Minibinder substitutions against O-acetyl-ADP-ribose deacetylase 1

The target was O-acetyl-ADP-ribose deacetylase 1 from Amphibalanus amphitrite.

Target sequence: MDSNVTMVSGDIFSCPSSHSMAHCISADCRLGKGIALTFKMKFGGVPEIRSQHCRPGEVAVLRRGERFIYALVTKQKYSDRPTYDTLRRSLHALKEHCVAHDVKHLAMPRIGCGLDRLSWDRVLAMIRSEFKDTSVKVEIYSL

Starting binder sequence: QRYTAEELRAIAREIFRYLKRNGASDIEALQRVSEILYEMAGDENDDLVEEVVEDLADEIRRANQ

Structure prediction before any mutation:
């Protein structure tokens, strides 16, 4: 079976405007550093995300035109680190929303890496496992 | 040291303008402002830094619409 998860070289913010996007945030909805701040600059919606009252393991959803901007809530405070369990549960919630709303293309960065200190090999395996029986084309961007 | 929101905003604007004059994109400048403020102000000011950075991000987004 061909993988529906592919790697893309490039800036995630250059993805087609019809593609949904996902990134990670903390439940306290602080910008912190890194890509979450860029998402807030590009798409806004911080009050809308806060109003969803997501806990670690859940996903906040913004609709922007023909696509969704997803915020995976993987930790409680911006200074915490996610666990594999909260990331797995957030990925499951993400997948469920994507399937329910017929999302065709989903762009995301290499989530869980860098400052969050999760193993990319394990995170990638989770993404592949979660989406393998869906029609969602997951594109993972890196520069 | 404790800062006020007004002090942090003044610092953020000065850094942002400097970076923009020196060729940074809006995204690059915003990211650098955030990095500098968190490092400079220390943990006791994290709430104020977050507020200031969020306000700056909103200003940039509105200016680009």

All structures and binding outcomes here were predicted from models of the interface, and none was measured.

Trial 1. Q31R was made in the binder's second helix, and predicted affinity increased greatly relative to the starting design. With Gln31, the binder had no reliable placement on the target. Arg31 lay against the target's Gly34 and Leu37 and formed hydrogen bonds to the Gly34 backbone and to Thr38. Arginine offers a long stalk for packing and a tip rich in hydrogen-bond donors, which probably suited this spot, where a glycine leaves the backbone accessible beside a helix. The variant became the template, the best design so far and the basis for the next substitution.

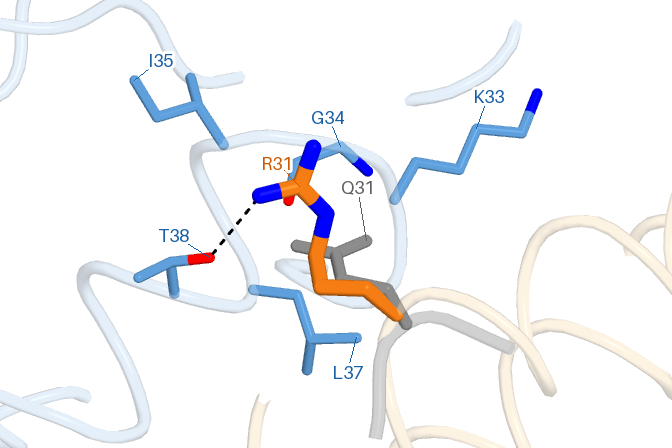
Q31R near target Lys33, Gly34, Ile35, Leu37 and Thr38, with the old side chain in gray, the new one in orange and target residues in blue. The close-ups each come from a single predicted structure, whose polar contacts are dashed; some don't hold up in repeat predictions, and the text doesn't count them.

Trial 2. On this prediction, S25D made binding stronger than in the template. Neither serine nor aspartate at this binder loop position kept a steady contact with the target. Elsewhere, binder Glu54 gained a salt bridge with target Lys40. The added negative charge may have complemented a target patch rich in lysine and arginine, or steadied the loop leading into the second helix, but the contacts did not establish a cause. S25D joined Q31R in the template.

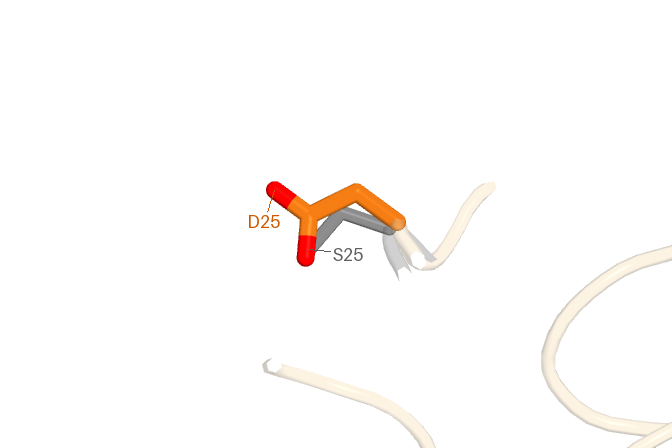
S25D, with no target residue near enough to be drawn.

Trial 3. Where R31T was made, the binder's predicted affinity fell sharply. Thr31 only grazed the target's Leu37 and Thr38, and the arginine's hydrogen bonds to Gly34 and Thr38 were gone. Binder Leu30 picked up contact with target Leu37, while binder Glu50 stopped packing against target Gly32. Threonine can donate a hydrogen bond but was probably too short to do so here. Together with the original glutamine, it suggested that a polar side chain was not enough without arginine's reach or charge. Arg31 was kept.

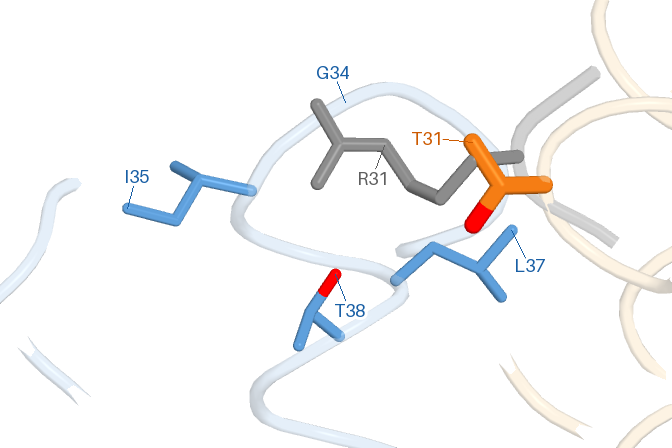
R31T beside target Gly34, Ile35, Leu37 and Thr38.

Trial 4. The E50A variant, altered in the binder's third helix, roughly matched the template in predicted affinity. Glu50 had packed against the target's Arg30, Gly32 and Tyr78 and hydrogen-bonded to the backbone of Leu31 and Gly32. Ala50 retained only the packing on Arg30 and Tyr78, and the salt bridge from binder Glu54 to target Lys40 also disappeared. That so much could go with so little effect suggested that these polar contacts gave little net benefit, perhaps because the glutamate paid for them by shedding water. The template was unchanged.

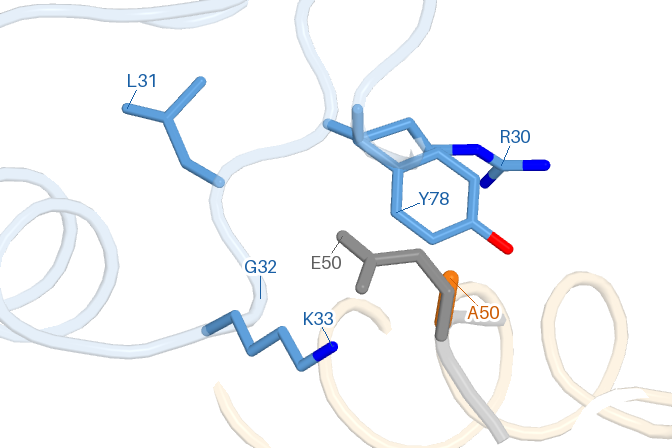
E50A among target Arg30, Leu31, Gly32, Lys33 and Tyr78.

Trial 5. A57G was predicted to make binding much weaker. Ala57, in the binder's third helix, had rested against target Lys40, whereas the glycine variant could not be placed on the target with confidence. Glycine removes the methyl group and favors a helix far less than alanine does, so lost packing and a looser helix were both plausible causes. Ala57 stayed.

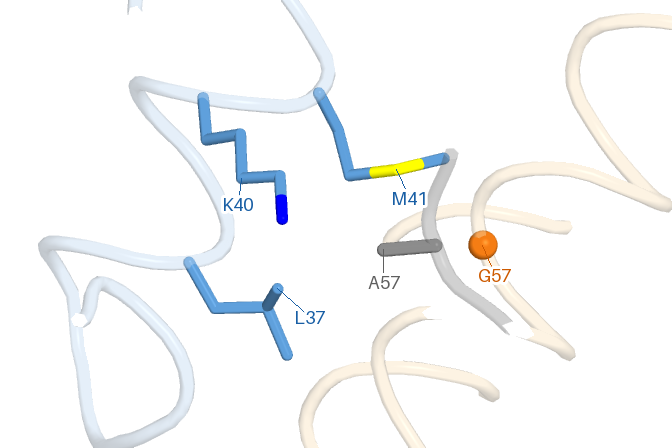
A57G facing target Leu37, Lys40 and Met41.

Trial 6. With D46P, predicted affinity dropped steeply. Asp46, near the beginning of the binder's third helix, had used its backbone to hydrogen-bond to target Tyr78. With Pro46, the model gave no dependable binding arrangement. Proline restricts the backbone and lacks an amide hydrogen, which could have disturbed that bond, although loss of the aspartate side chain was an equally possible cause. The substitution was not carried forward.

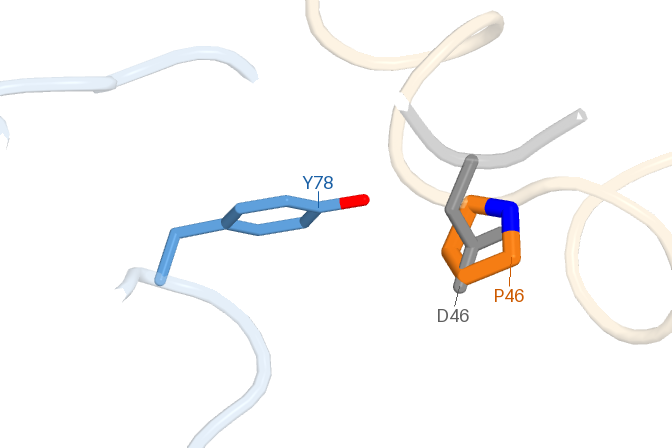
D46P next to target Tyr78.

Trial 7. The I27V variant showed a large decrease in predicted affinity relative to the template. Ile27, in the binder's second helix, had packed against Thr38, Met41 and Lys42 along a target helix. The valine version had no well-defined position on the target. Valine keeps isoleucine's branching and hydrophobic character but is one carbon shorter, so the full length seemed necessary to reach the nonpolar parts of these residues. Ile27 was retained.

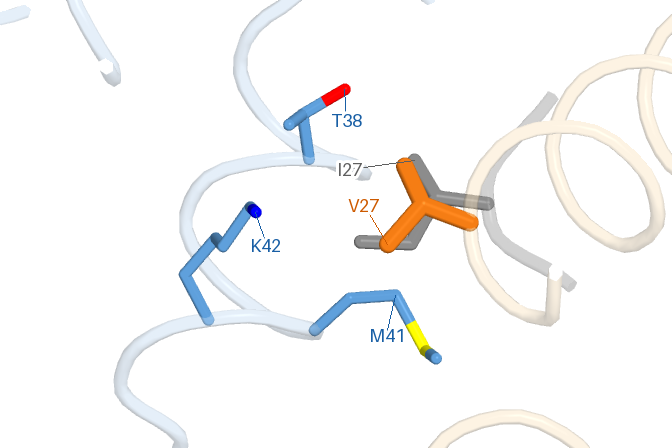
I27V against target Thr38, Met41 and Lys42.

Trial 8. On this prediction, D46I weakened binding considerably. The template's backbone hydrogen bond from position 46 to target Tyr78 gave way to a complex too uncertain to interpret. Isoleucine has an ordinary backbone amide, so proline's peculiarities could not account for both results at this position. What the two replacements shared was loss of a small acidic side chain. Aspartate often stabilizes the beginning of a helix, and here it may have held the backbone in place for Tyr78. Asp46 remained.

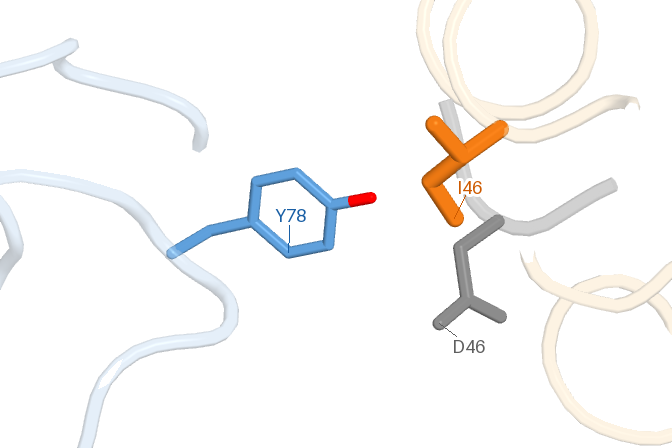
D46I alongside target Tyr78.

Trial 9. Where S34V was introduced, predicted affinity declined steeply. Ser34, in the binder's second helix, had hydrogen-bonded to the backbone of target Gly32, and the valine variant yielded no trustworthy model of the complex. Valine has no hydroxyl and is bulkier close to the main chain. It probably both removed the bond and crowded a close approach to the target loop. The template kept Ser34.

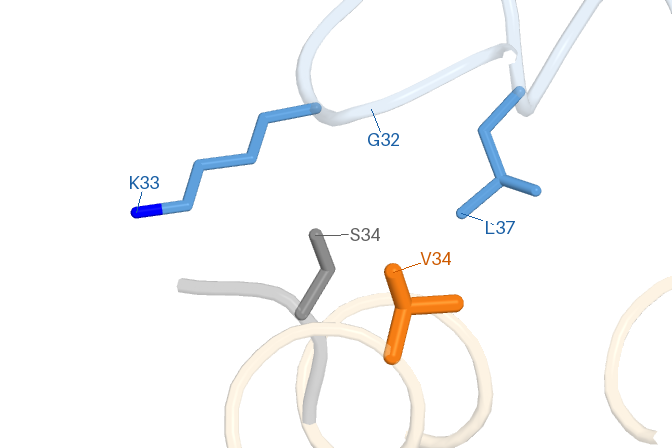
S34V near target Gly32, Lys33 and Leu37.

Trial 10. The D47N variant had far lower predicted affinity than the template. Asp47, in the binder's third helix, had hydrogen-bonded to target Tyr78 through both backbone and side chain. With Asn47, the binder's placement became uncertain. Asparagine is almost the same size but neutral, and it exchanges an acceptor oxygen for a donor group. The result therefore pointed to the carboxylate itself, as a partner for the tyrosine or as a negative charge near basic target residues. Asp47 was left in place.

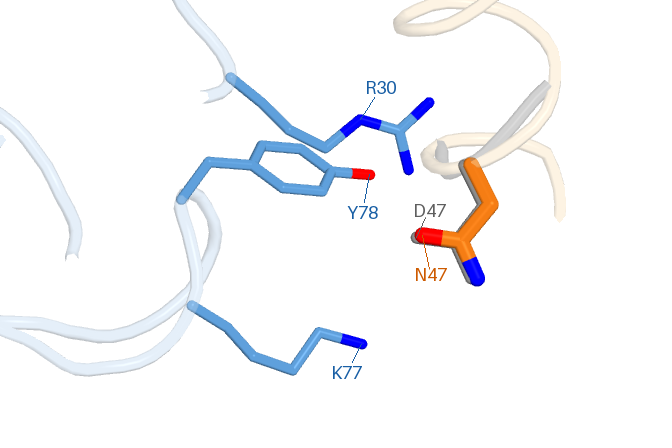
D47N, with the variant overlaid on the template's pose, near target Arg30, Lys77 and Tyr78.

Trial 11. A57L was expected from the model to make binding much weaker. Binder Ala57 had touched target Lys40, but no reliable complex emerged with leucine. Leucine is comfortable in helices, so excess bulk was the likelier explanation. Taken with the glycine result, this suggested a tight space that suited a small, helix-favoring residue. Alanine was again kept.

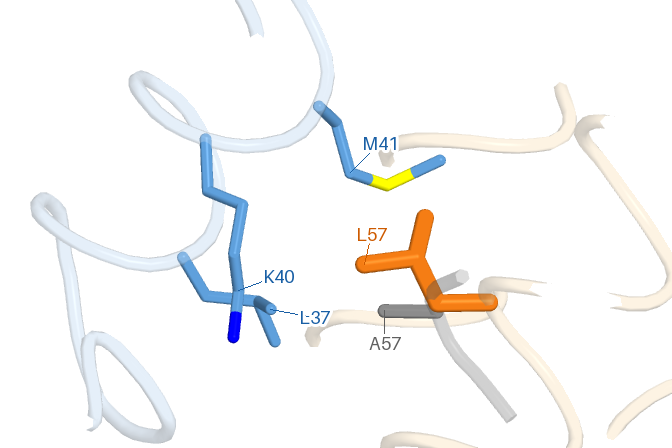
A57L opposite target Leu37, Lys40 and Met41.

Trial 12. With V53I, the binder's predicted affinity fell a long way. Val53, in the third helix, had packed on target Gly32, and Ile53 reached both Gly32 and Leu37. Binder Leu30 also gained contact with target Leu37, while binder Glu50 lost its packing on Gly32. These changes did not readily explain the size of the drop, since E50A had given up the same Gly32 contact at little cost. The extra carbon may have pushed a close-fitting surface out of register, even as it added contacts. Val53 stayed.

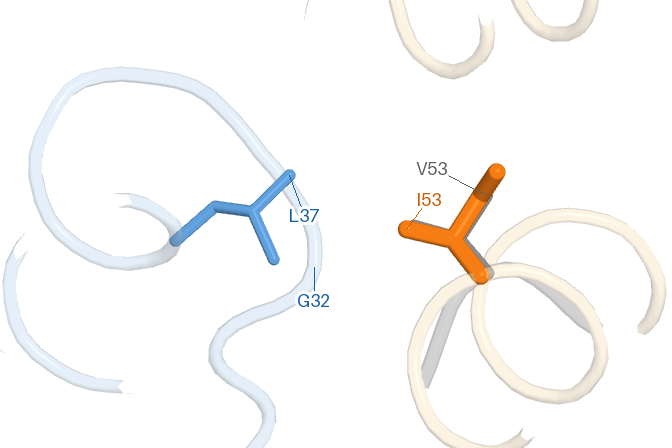
V53I beside target Gly32 and Leu37.

Trial 13. The V53A variant decreased greatly in predicted affinity compared with the template. Binder Val53 had covered target Gly32, whereas the alanine version found no convincing placement. A target glycine has no side chain, so the binder must supply the volume that fills the space above it. Alanine apparently supplied too little and isoleucine too much, and valine was retained.

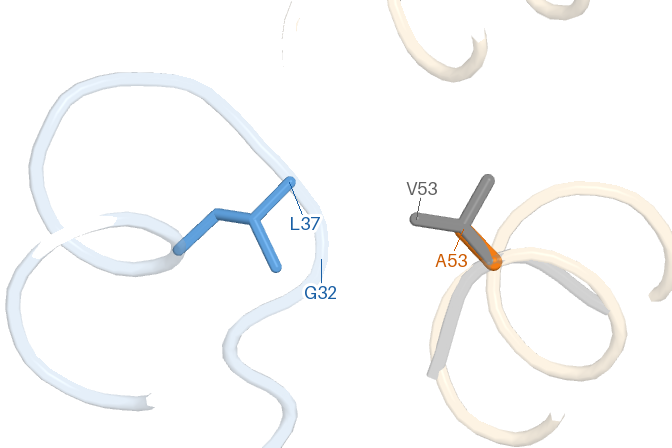
V53A, with the variant superimposed on the template's pose, near target Gly32 and Leu37.

Trial 14. On this prediction, I60E made binding far weaker. Ile60, late in the binder's third helix, had packed against target Met41, and the glutamate variant could not be positioned reliably. Methionine offers a nonpolar surface with nothing to compensate a buried charge, so glutamate was probably a poor partner for it. Any benefit of negative charge evidently depended on where it was placed. Ile60 was kept.

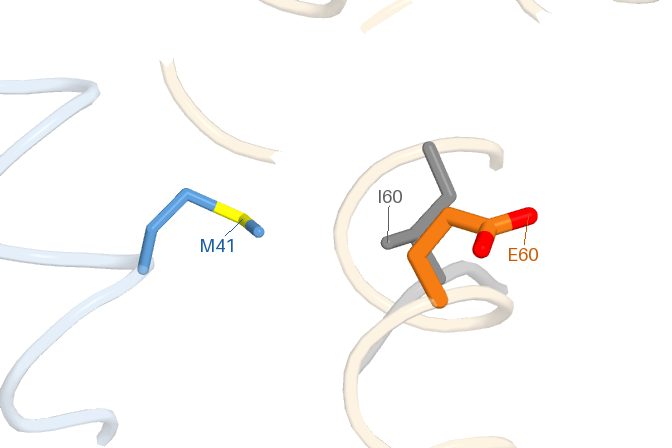
I60E facing target Met41.

Trial 15. Where E50M was made, predicted affinity climbed markedly. Binder Met50 preserved the glutamate's packing on target Arg30, Gly32 and Tyr78 without its hydrogen bonds to the Leu31 and Gly32 backbone. The salt bridge between binder Glu54 and target Lys40 was lost, as it had been with alanine. The three residues tried here suggested that filling the space mattered more than polar bonding. Alanine shed the charge but also some packing, whereas flexible methionine could lie against the tyrosine ring and arginine stalk with no charge to bury. E50M entered the template alongside S25D and Q31R.

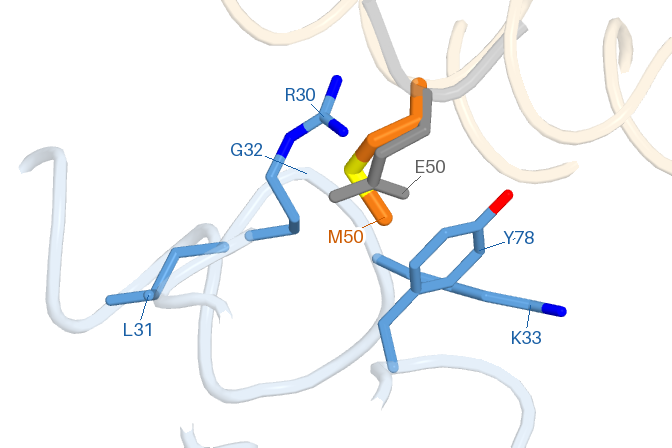
E50M amid target Arg30, Leu31, Gly32, Lys33 and Tyr78.

Trial 16. The I27A variant showed much lower predicted affinity than the new template. Binder Ile27 had spanned target Thr38, Met41 and Lys42, but Ala27 reached only Met41. Binder Arg31 also shifted its packing from target Leu37 to Ile35. As with valine, shortening this side chain probably left the target helix poorly covered, and having Met50 did not make up for it. Ile27 remained.

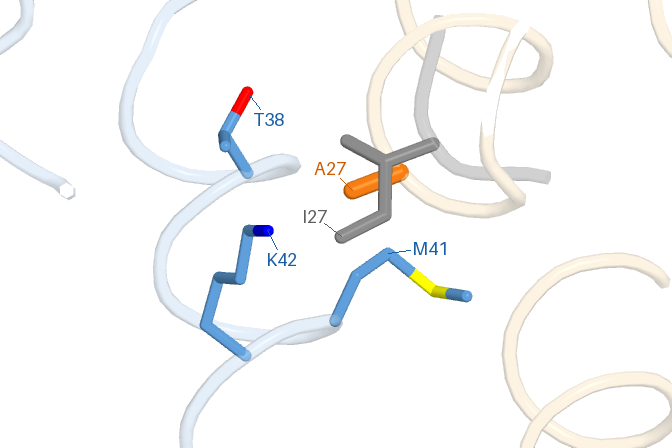
I27A near target Thr38, Met41 and Lys42.

The best design overall was the template from trial 15, S25D+Q31R+E50M. It had a confidently modeled interface and was predicted to bind far better than the starting design.

Final binder sequence: QRYTAEELRAIAREIFRYLKRNGADDIEALRRVSEILYEMAGDENDDLVMEVVEDLADEIRRANQ

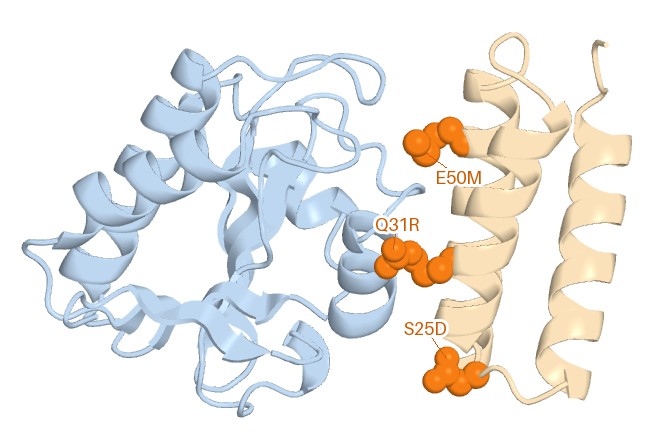
The whole final complex, with the target in pale blue, the binder in pale orange and the side chains that differ from the start as orange spheres.

Against this target, the predictions favored a close fit from the binder's second and third helices onto the loop from Arg30 to Gly34, the adjoining helix and Tyr78. On the second helix, they favored a long hydrogen-bond donor, Arg31, for target Gly34 and Thr38, a small hydroxyl, Ser34, for the Gly32 backbone, and the full length of Ile27 against Thr38, Met41 and Lys42. On the third, they favored Asp46 and Asp47 beside target Tyr78, a long nonpolar Met50 between Arg30, Gly32 and Tyr78, a medium-sized Val53 over Gly32, a small Ala57, and a hydrophobic Ile60 on Met41. Binder Asp25 helped without a steady contact of its own.

Other contacts in the final model were never tested by substitution. Binder Leu30 packed on target Met41 and binder Tyr38 on target Lys33. Binder Glu54 and Asp58 formed salt bridges with target Arg30 and Lys40, respectively, and binder Arg61 hydrogen-bonded to the backbone of target Lys40 and Met41.

The predictions disfavored shortening binder positions 27 or 31, changing size in either direction at 53 or 57, replacing the hydroxyl at 34 with nonpolar bulk, removing the carboxylates at 46 or 47, and placing an acid against target Met41. Even conservative substitutions were costly in these models, and a side chain of the proper size and chemistry appeared to matter more than additional contacts.